The binder, an antibody Fv, covers a surface of the DUF7673 domain-containing protein from Pseudomonadota where a loop runs beside helices bearing nonpolar, acidic and basic side chains. All structures and binding outcomes here come from computer models, not from measurement.

Target sequence: MIPGTSATTPPQRRPVILHVSFDEAGAAIGRLLAIAMPPTRAAETGASWKVADFLLAWWNGDECGHFPIIHLCNVDAVIAEDMLTIMAYLAQESTTYADAWGYRDAMGDLWVRYRGDPAEAV

Starting design: VH: QVQLVQSGAEVKKPGASVKVSCKASGYTYTEGLAHWVRQAPGQGLEWMGYIYLSIGVTNYHQNFKDRVTMTRDTSISTAYMELSRLRSDDTAVYYCARQGPSRDTGDAFDPWGQGTTVTVSS VL: DIVMSQSPSSLSASVGDRVTITCKSSQSLYDDKEKKNALAWYQQKPGKSPKLLIYWASSRESGVPDRFSGSGSGTDFTLTISSLQPEDFATYYCQQSWDLFTFGQGTKLEIK

Folding the sequences together gives this model.
């Protein structure tokens, strides 16, 4: 009886990045834009400014501010999933900005709302 | 200036669907939200829902959410409202109206379309 | 839904009169982010679409005559027409925008 050989290969990395389509990423960006720029007071959540920080960090982090990764723990799971959806799309082989979905003007409005006139920022 | 021009009057039977269009003319169609509001004969105004024009996100009043679909086609500056499973009490004038993207000048609706009369009769 | 109650349901007045229309909400409309009340007033003439008069409770929309004014805060709001004109015959609606959107039932203003 021939003894079996031991497997000595290291455990394989389990891939965790899901494939995200252009349309799925666009829908996630749209949902986050609506959260960051709520059309009524009741739609305002504790997450609105954290979502704004996320989108602005992606759009131009050196000039538009940063997003602390700990904020993923401080938003609802559906918001965090949309953030991860966008990051998964960006981790694919091409770099894309909100302009590709036609969101350029919406991102400009977001910037003005959260980073605009210094006299209104306290 | 933005002007909103709606599709023409419709006569429908109970159980059918109707799709009303709202075409914008003006500088910045994709800014803000399109709202749909109906008014039964001799009655007040009833808000049905909105679509965020640049991003396609919708929010429907609970009374309509099972029967209404709001869409837009940004290439032709047009919003749509489709109401299914029509009943005789859906007989009304249906208005589209715009809410601007900035809350600095309010959440109010300006301008309004001319209205589309939908008559549901057997 | 936030309920909006207008009073009166209808009224008759003469040209030159001062007219007040009230609107009460089932909860406060104060928006603590904008520091304003999320209330608007609309005028609708027979056979026409509504026209915006007042936003943020007291701000007059461009092109609206200065005889129209809005006031109030929290849950109690008033539209005032300081000197009624013949063209002011219409139905007036308040609208809350704090939580989605709700219109009052309307106030029909008839000119004597």

Numbering is sequential along each chain. At the start, heavy-chain L33, Y50 and Q99 meet target P39, while light-chain loops cover target T40, R41, A42 and E44. This design is the first running best.

The first step combines heavy-chain I55T with light-chain E34K, and predicted affinity is much lower. I55 lies against target G30, L33, A34 and Y103, whereas E34 has no consistent partner. The variant cannot be placed reliably. Smaller, polar threonine may cover that nonpolar patch poorly, though the charge reversal could also contribute.

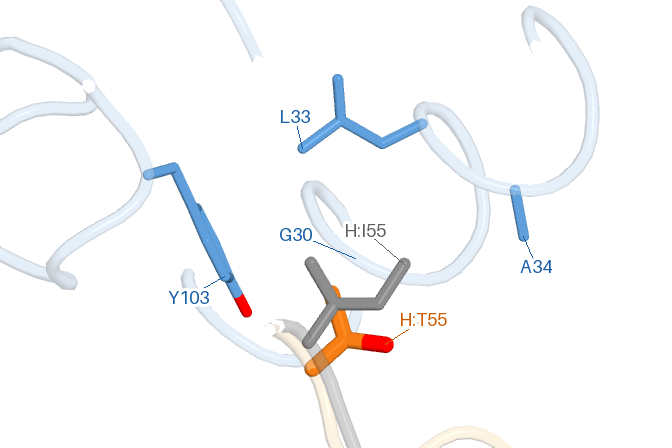
Heavy-chain I55T is overlaid on the earlier pose, with the old side chain gray, the new one orange and target G30, L33, A34 and Y103 blue. Only one of the repeated predictions is pictured each time, with dashes for its possible hydrogen bonds; the text counts only contacts that most of the models share.

Heavy-chain V57Q with light-chain F101H is computed to be strongly unfavorable. V57 grazes target G30, R31 and A34, and F101 rests on target T40. Both edits add polarity, which may be costly to bury, but the variant has no dependable model to confirm this.

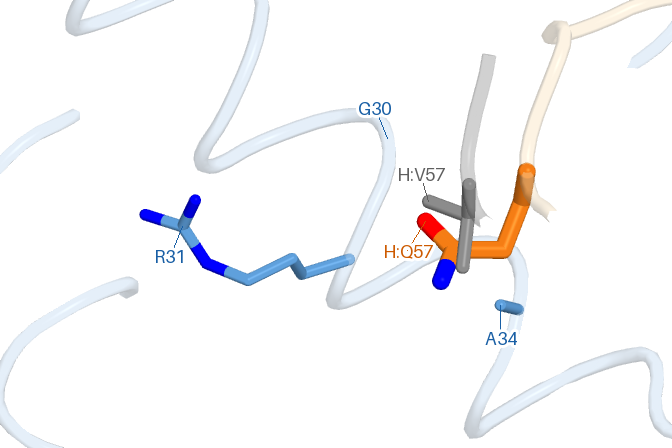
Heavy-chain V57Q is shown with target G30, R31 and A34.

With heavy-chain Y52F and light-chain D31W, predicted affinity is essentially unchanged, and the start remains the running best. Lacking a hydroxyl, F52 leans on target M37 instead of hydrogen bonding to its backbone. W31 keeps contact with target R41 and adds A42. The binder shifts, gaining heavy-chain hydrogen bonds but losing the salt bridge from light-chain D32 to target R41, changes that may cancel.

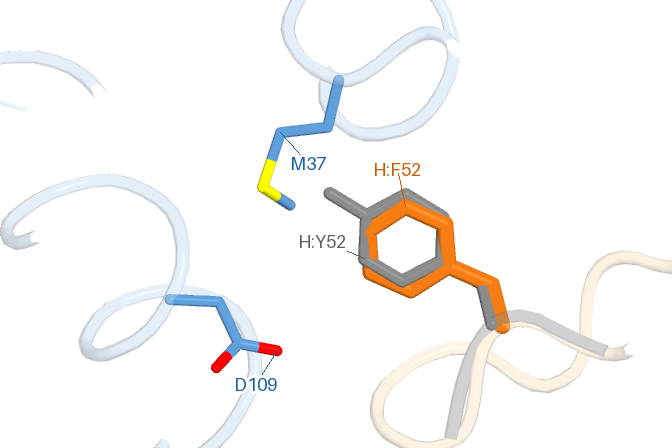
Heavy-chain Y52F appears with target M37 and D109, the old binder overlaid on the new pose.

Heavy-chain S102G and light-chain W98Y together give much higher predicted affinity and form the new running best. S102 has no stable contact, but the G102 backbone hydrogen bonds to target R41. Y98 stays against target A42 while giving up tryptophan's backbone bonds to target R41 and A42. The binder repositions, and heavy-chain S54 gains a hydrogen bond to target D109. The benefit may come from this new seating and cannot be assigned to either edit.

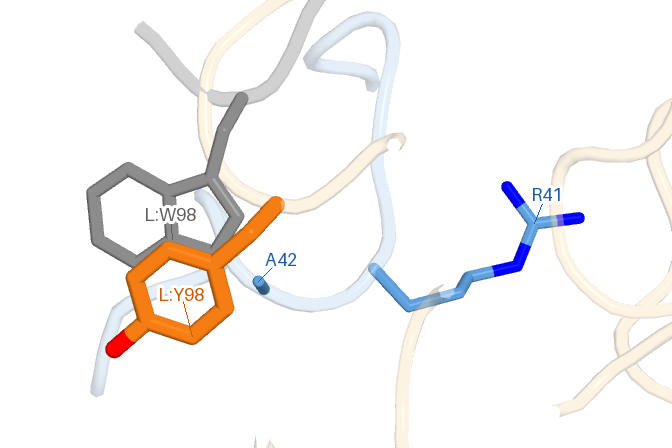
Light-chain W98Y is shown beside target R41 and A42.

Pairing heavy-chain Y29W with light-chain K33W is computed to be highly unfavorable. W29 loses tyrosine's faint contact with target V112. W33 spreads over target R41, E44 and T45 but lacks lysine's hydrogen bonds to the target backbone at A42 and E44. The larger rings may fit poorly, despite new light-chain salt bridges to target R41.

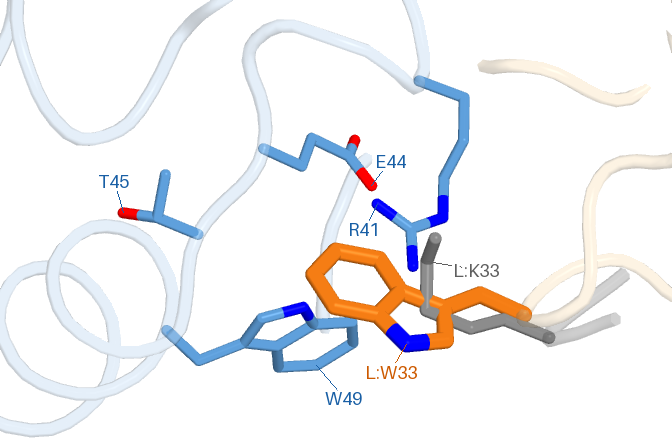
Light-chain K33W appears with target R41, E44, T45 and W49, the old binder overlaid on the new pose.

After heavy-chain D107L and light-chain Y98T, predicted affinity is far lower. D107 touches target T40 and holds target R41 through a salt bridge and a hydrogen bond to its backbone. Leucine's side chain can form neither, and threonine may not cover target A42 as Y98 does. Either loss could explain why the variant finds no credible placement.

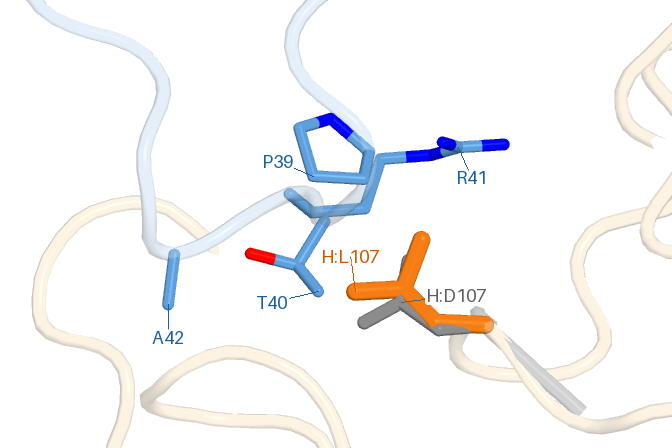
Heavy-chain D107L is overlaid on the earlier pose beside target P39, T40, R41 and A42.

Heavy-chain E31M with light-chain D31N is computed to be favorable, and both edits are carried forward. M31 keeps glutamate's contact with target D105 and its backbone hydrogen bond to target D109, without placing a negative charge beside D105. Light-chain N31 loses aspartate's hydrogen bond to target A42 and only skims that region. Relief of repulsion is a plausible cause, although the edits are not separated.

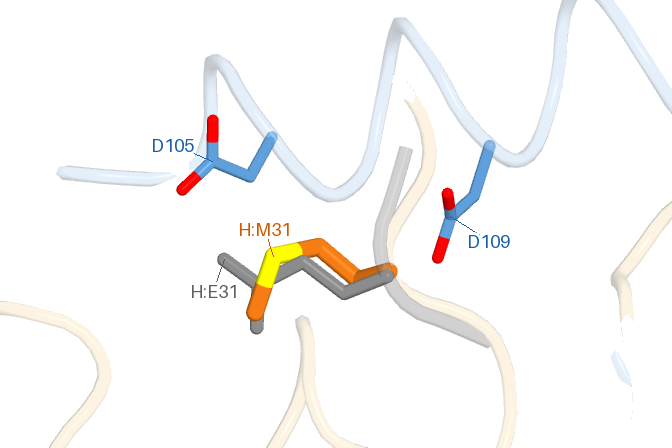
Heavy-chain E31M is shown with target D105 and D109.

For heavy-chain G32R and D107N, predicted affinity is much lower than for the running best. G32 bonds through its backbone to target D109, an approach that may leave no room for arginine. Asparagine retains the shape of D107 but removes the negative charge beside target R41. No trustworthy complex emerges to distinguish these explanations.

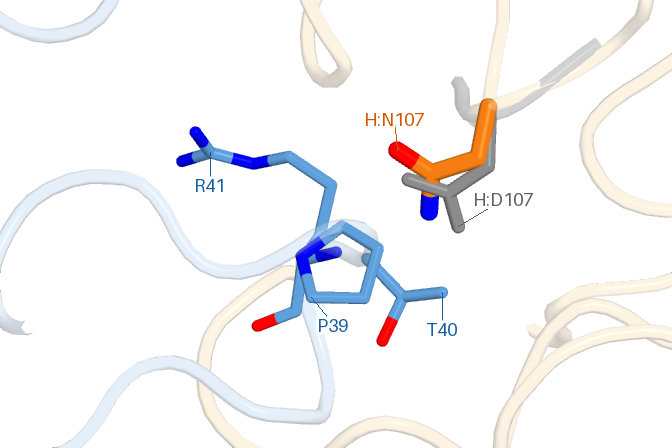
Heavy-chain D107N is overlaid on the earlier pose beside target P39, T40 and R41.

Heavy-chain G102S with light-chain Y98W is computed to be roughly neutral, so the running best stands. G102 now only brushes target V112 and R113, whereas S102 makes a backbone hydrogen bond to target R41. Either aromatic residue at light-chain 98 contacts target A42. Because this step undoes an earlier favorable pair at no evident cost, that pair's value seems to depend on the surrounding sequence.

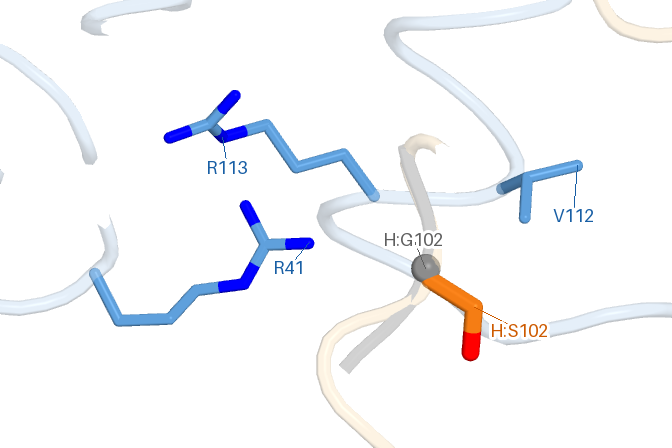
Heavy-chain G102S is shown with target R41, V112 and R113.

Introducing heavy-chain Q99W and light-chain L100Q makes predicted affinity sharply lower. W99 retains the hydrogen bond to the target P39 backbone, and light-chain 100 remains marginal near target T40, so local contacts explain little. Elsewhere, heavy-chain M31 loses its bond to target D109 and heavy-chain P101 leaves target V112, suggesting that tryptophan's bulk may disturb neighboring loops.

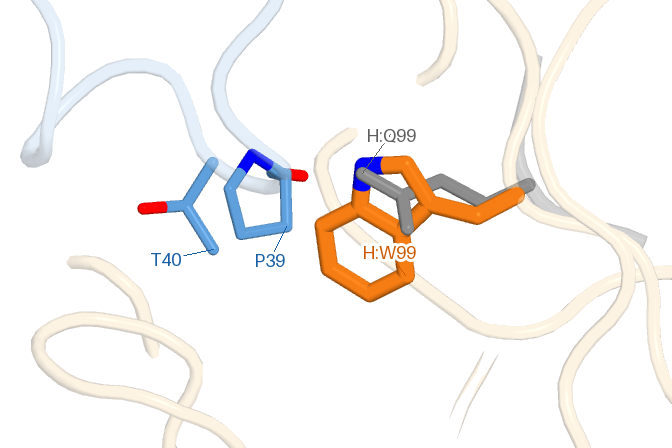
Heavy-chain Q99W is shown beside target P39 and T40.

With heavy-chain Y52N and G102S, predicted affinity is higher, and the variant becomes the running best. N52 gives up tyrosine's hydrogen bond to target R113 and most of its contact with target M37. The backbones of S102 and heavy-chain G106 gain hydrogen bonds to target R41, while heavy-chain I55 trades target M37 for A34. A smaller residue at 52 may let the loops settle differently, but neither edit is tested alone.

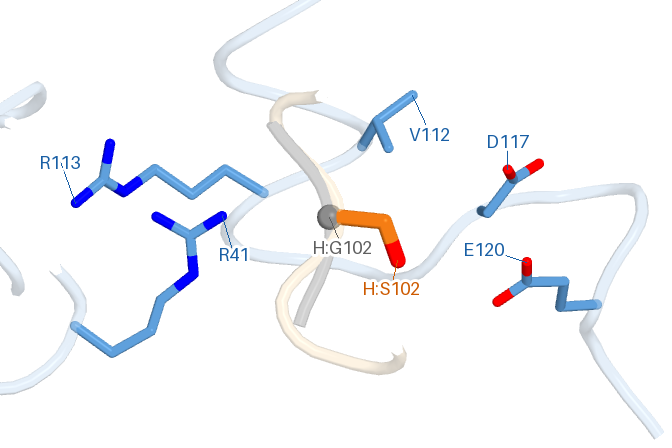
Heavy-chain G102S is shown with target R41, V112, R113, D117 and E120.

The combination of heavy-chain M31K and light-chain F101V is computed to be very unfavorable. M31 lies against target D105, and F101 covers target P39 and T40. Lysine would seem to suit the acidic neighborhood, so loss of the aromatic ring is the likelier cause, although the variant's placement is too uncertain to tell.

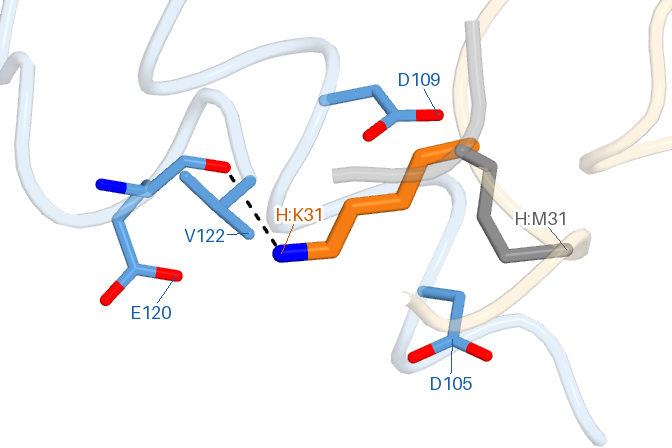
Heavy-chain M31K is shown with target D105, D109, E120 and V122.

Heavy-chain P101A and light-chain K33R leave predicted affinity about level and are not retained. A101 loses proline's contact with target V112 but preserves the one with D109 and the backbone bond to target R41. R33, like lysine, lies along target W49. Keeping most of the same interactions probably explains this tolerance.

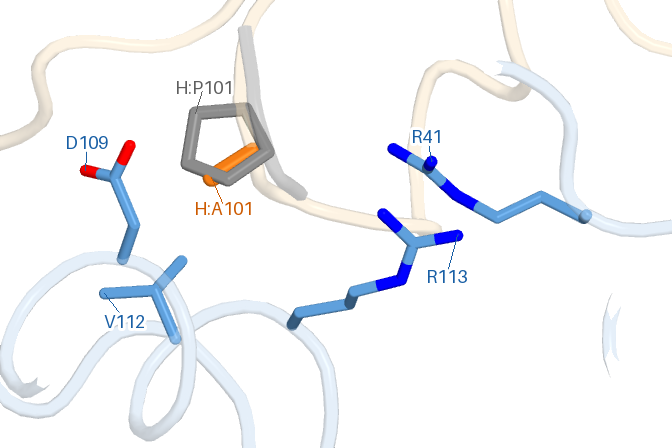
Heavy-chain P101A is shown with target R41, D109, V112 and R113.

When heavy-chain I55L accompanies light-chain E34R, predicted affinity is lower. L55 keeps target L33 but exchanges A34 for Y103. R34 turns a like-charge approach to target E44 into a salt bridge and reaches target W49, yet brings positive charge near target R41 and R113. Heavy-chain G100 and R103 lose contacts with R41, which may outweigh the new bridge.

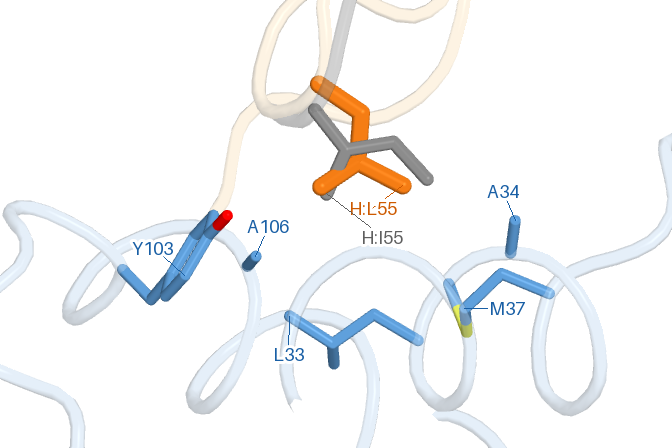
Heavy-chain I55L is shown with target L33, A34, M37, Y103 and A106.

Heavy-chain S54D with heavy-chain D107G is computed to be strongly unfavorable. S54 sits against target D105 and A106, where aspartate would probably be repelled. Glycine removes the side chain through which D107 engages target T40 and R41. Both could matter, and the variant yields no reliable arrangement.

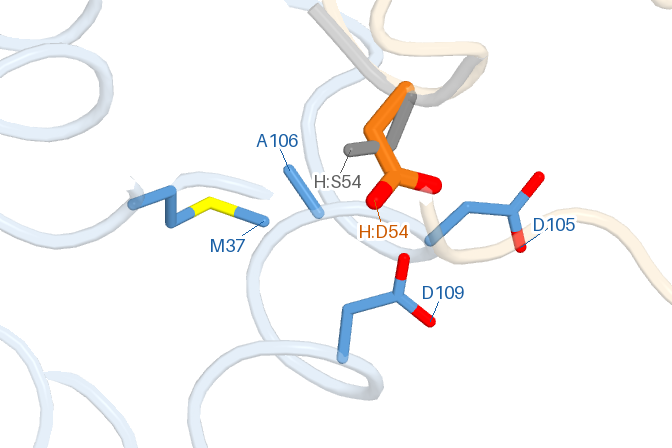
Heavy-chain S54D is overlaid on the earlier pose beside target M37, D105, A106 and D109.

The best design overall carries heavy-chain E31M and Y52N and light-chain D31N and W98Y, with heavy-chain 102 back at serine. Its predicted affinity is much higher than that of the start, and its interface is modelled with confidence.

Best design: VH: QVQLVQSGAEVKKPGASVKVSCKASGYTYTMGLAHWVRQAPGQGLEWMGYINLSIGVTNYHQNFKDRVTMTRDTSISTAYMELSRLRSDDTAVYYCARQGPSRDTGDAFDPWGQGTTVTVSS VL: DIVMSQSPSSLSASVGDRVTITCKSSQSLYNDKEKKNALAWYQQKPGKSPKLLIYWASSRESGVPDRFSGSGSGTDFTLTISSLQPEDFATYYCQQSYDLFTFGQGTKLEIK

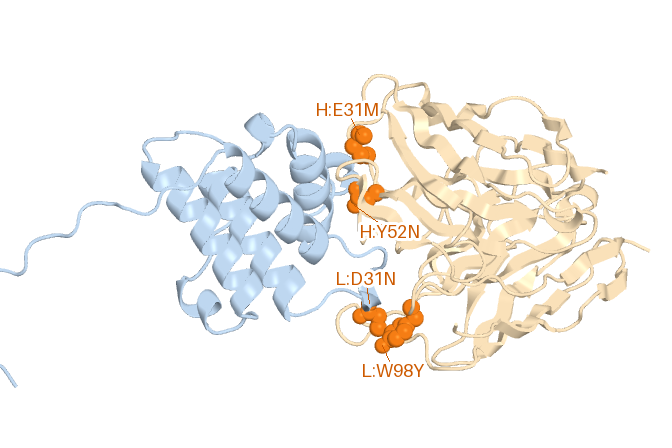
The whole complex shows the target in pale blue, the binder in pale orange and the side chains that differ from the start as orange spheres.

The predictions favor a binder that surrounds the target stretch from P39 to A42. Target R41 draws backbone hydrogen bonds from heavy-chain G100, P101, S102 and G106, and a salt bridge from an acidic side chain at heavy-chain 107. Heavy-chain Q99 bonds to the target P39 backbone. Nonpolar or aromatic side chains cover the same stretch: heavy-chain L33 and Y50, and light-chain W56, Y98 and F101. On the neighboring helices, the models favor isoleucine at heavy-chain 55 against target L33 and A34, and uncharged heavy-chain M31, G32 and S54 near target D105 and D109. Heavy-chain 52 does not need a ring, and light-chain 98 accepts tyrosine or tryptophan.

The predictions argue against replacing heavy-chain D107 or light-chain F101, placing acids near target D105, adding positive charge beside target R41, and introducing bulk at heavy-chain 32 or 99. Because every step pairs two edits, these preferences remain inferences, best supported where different replacements at one position fare alike.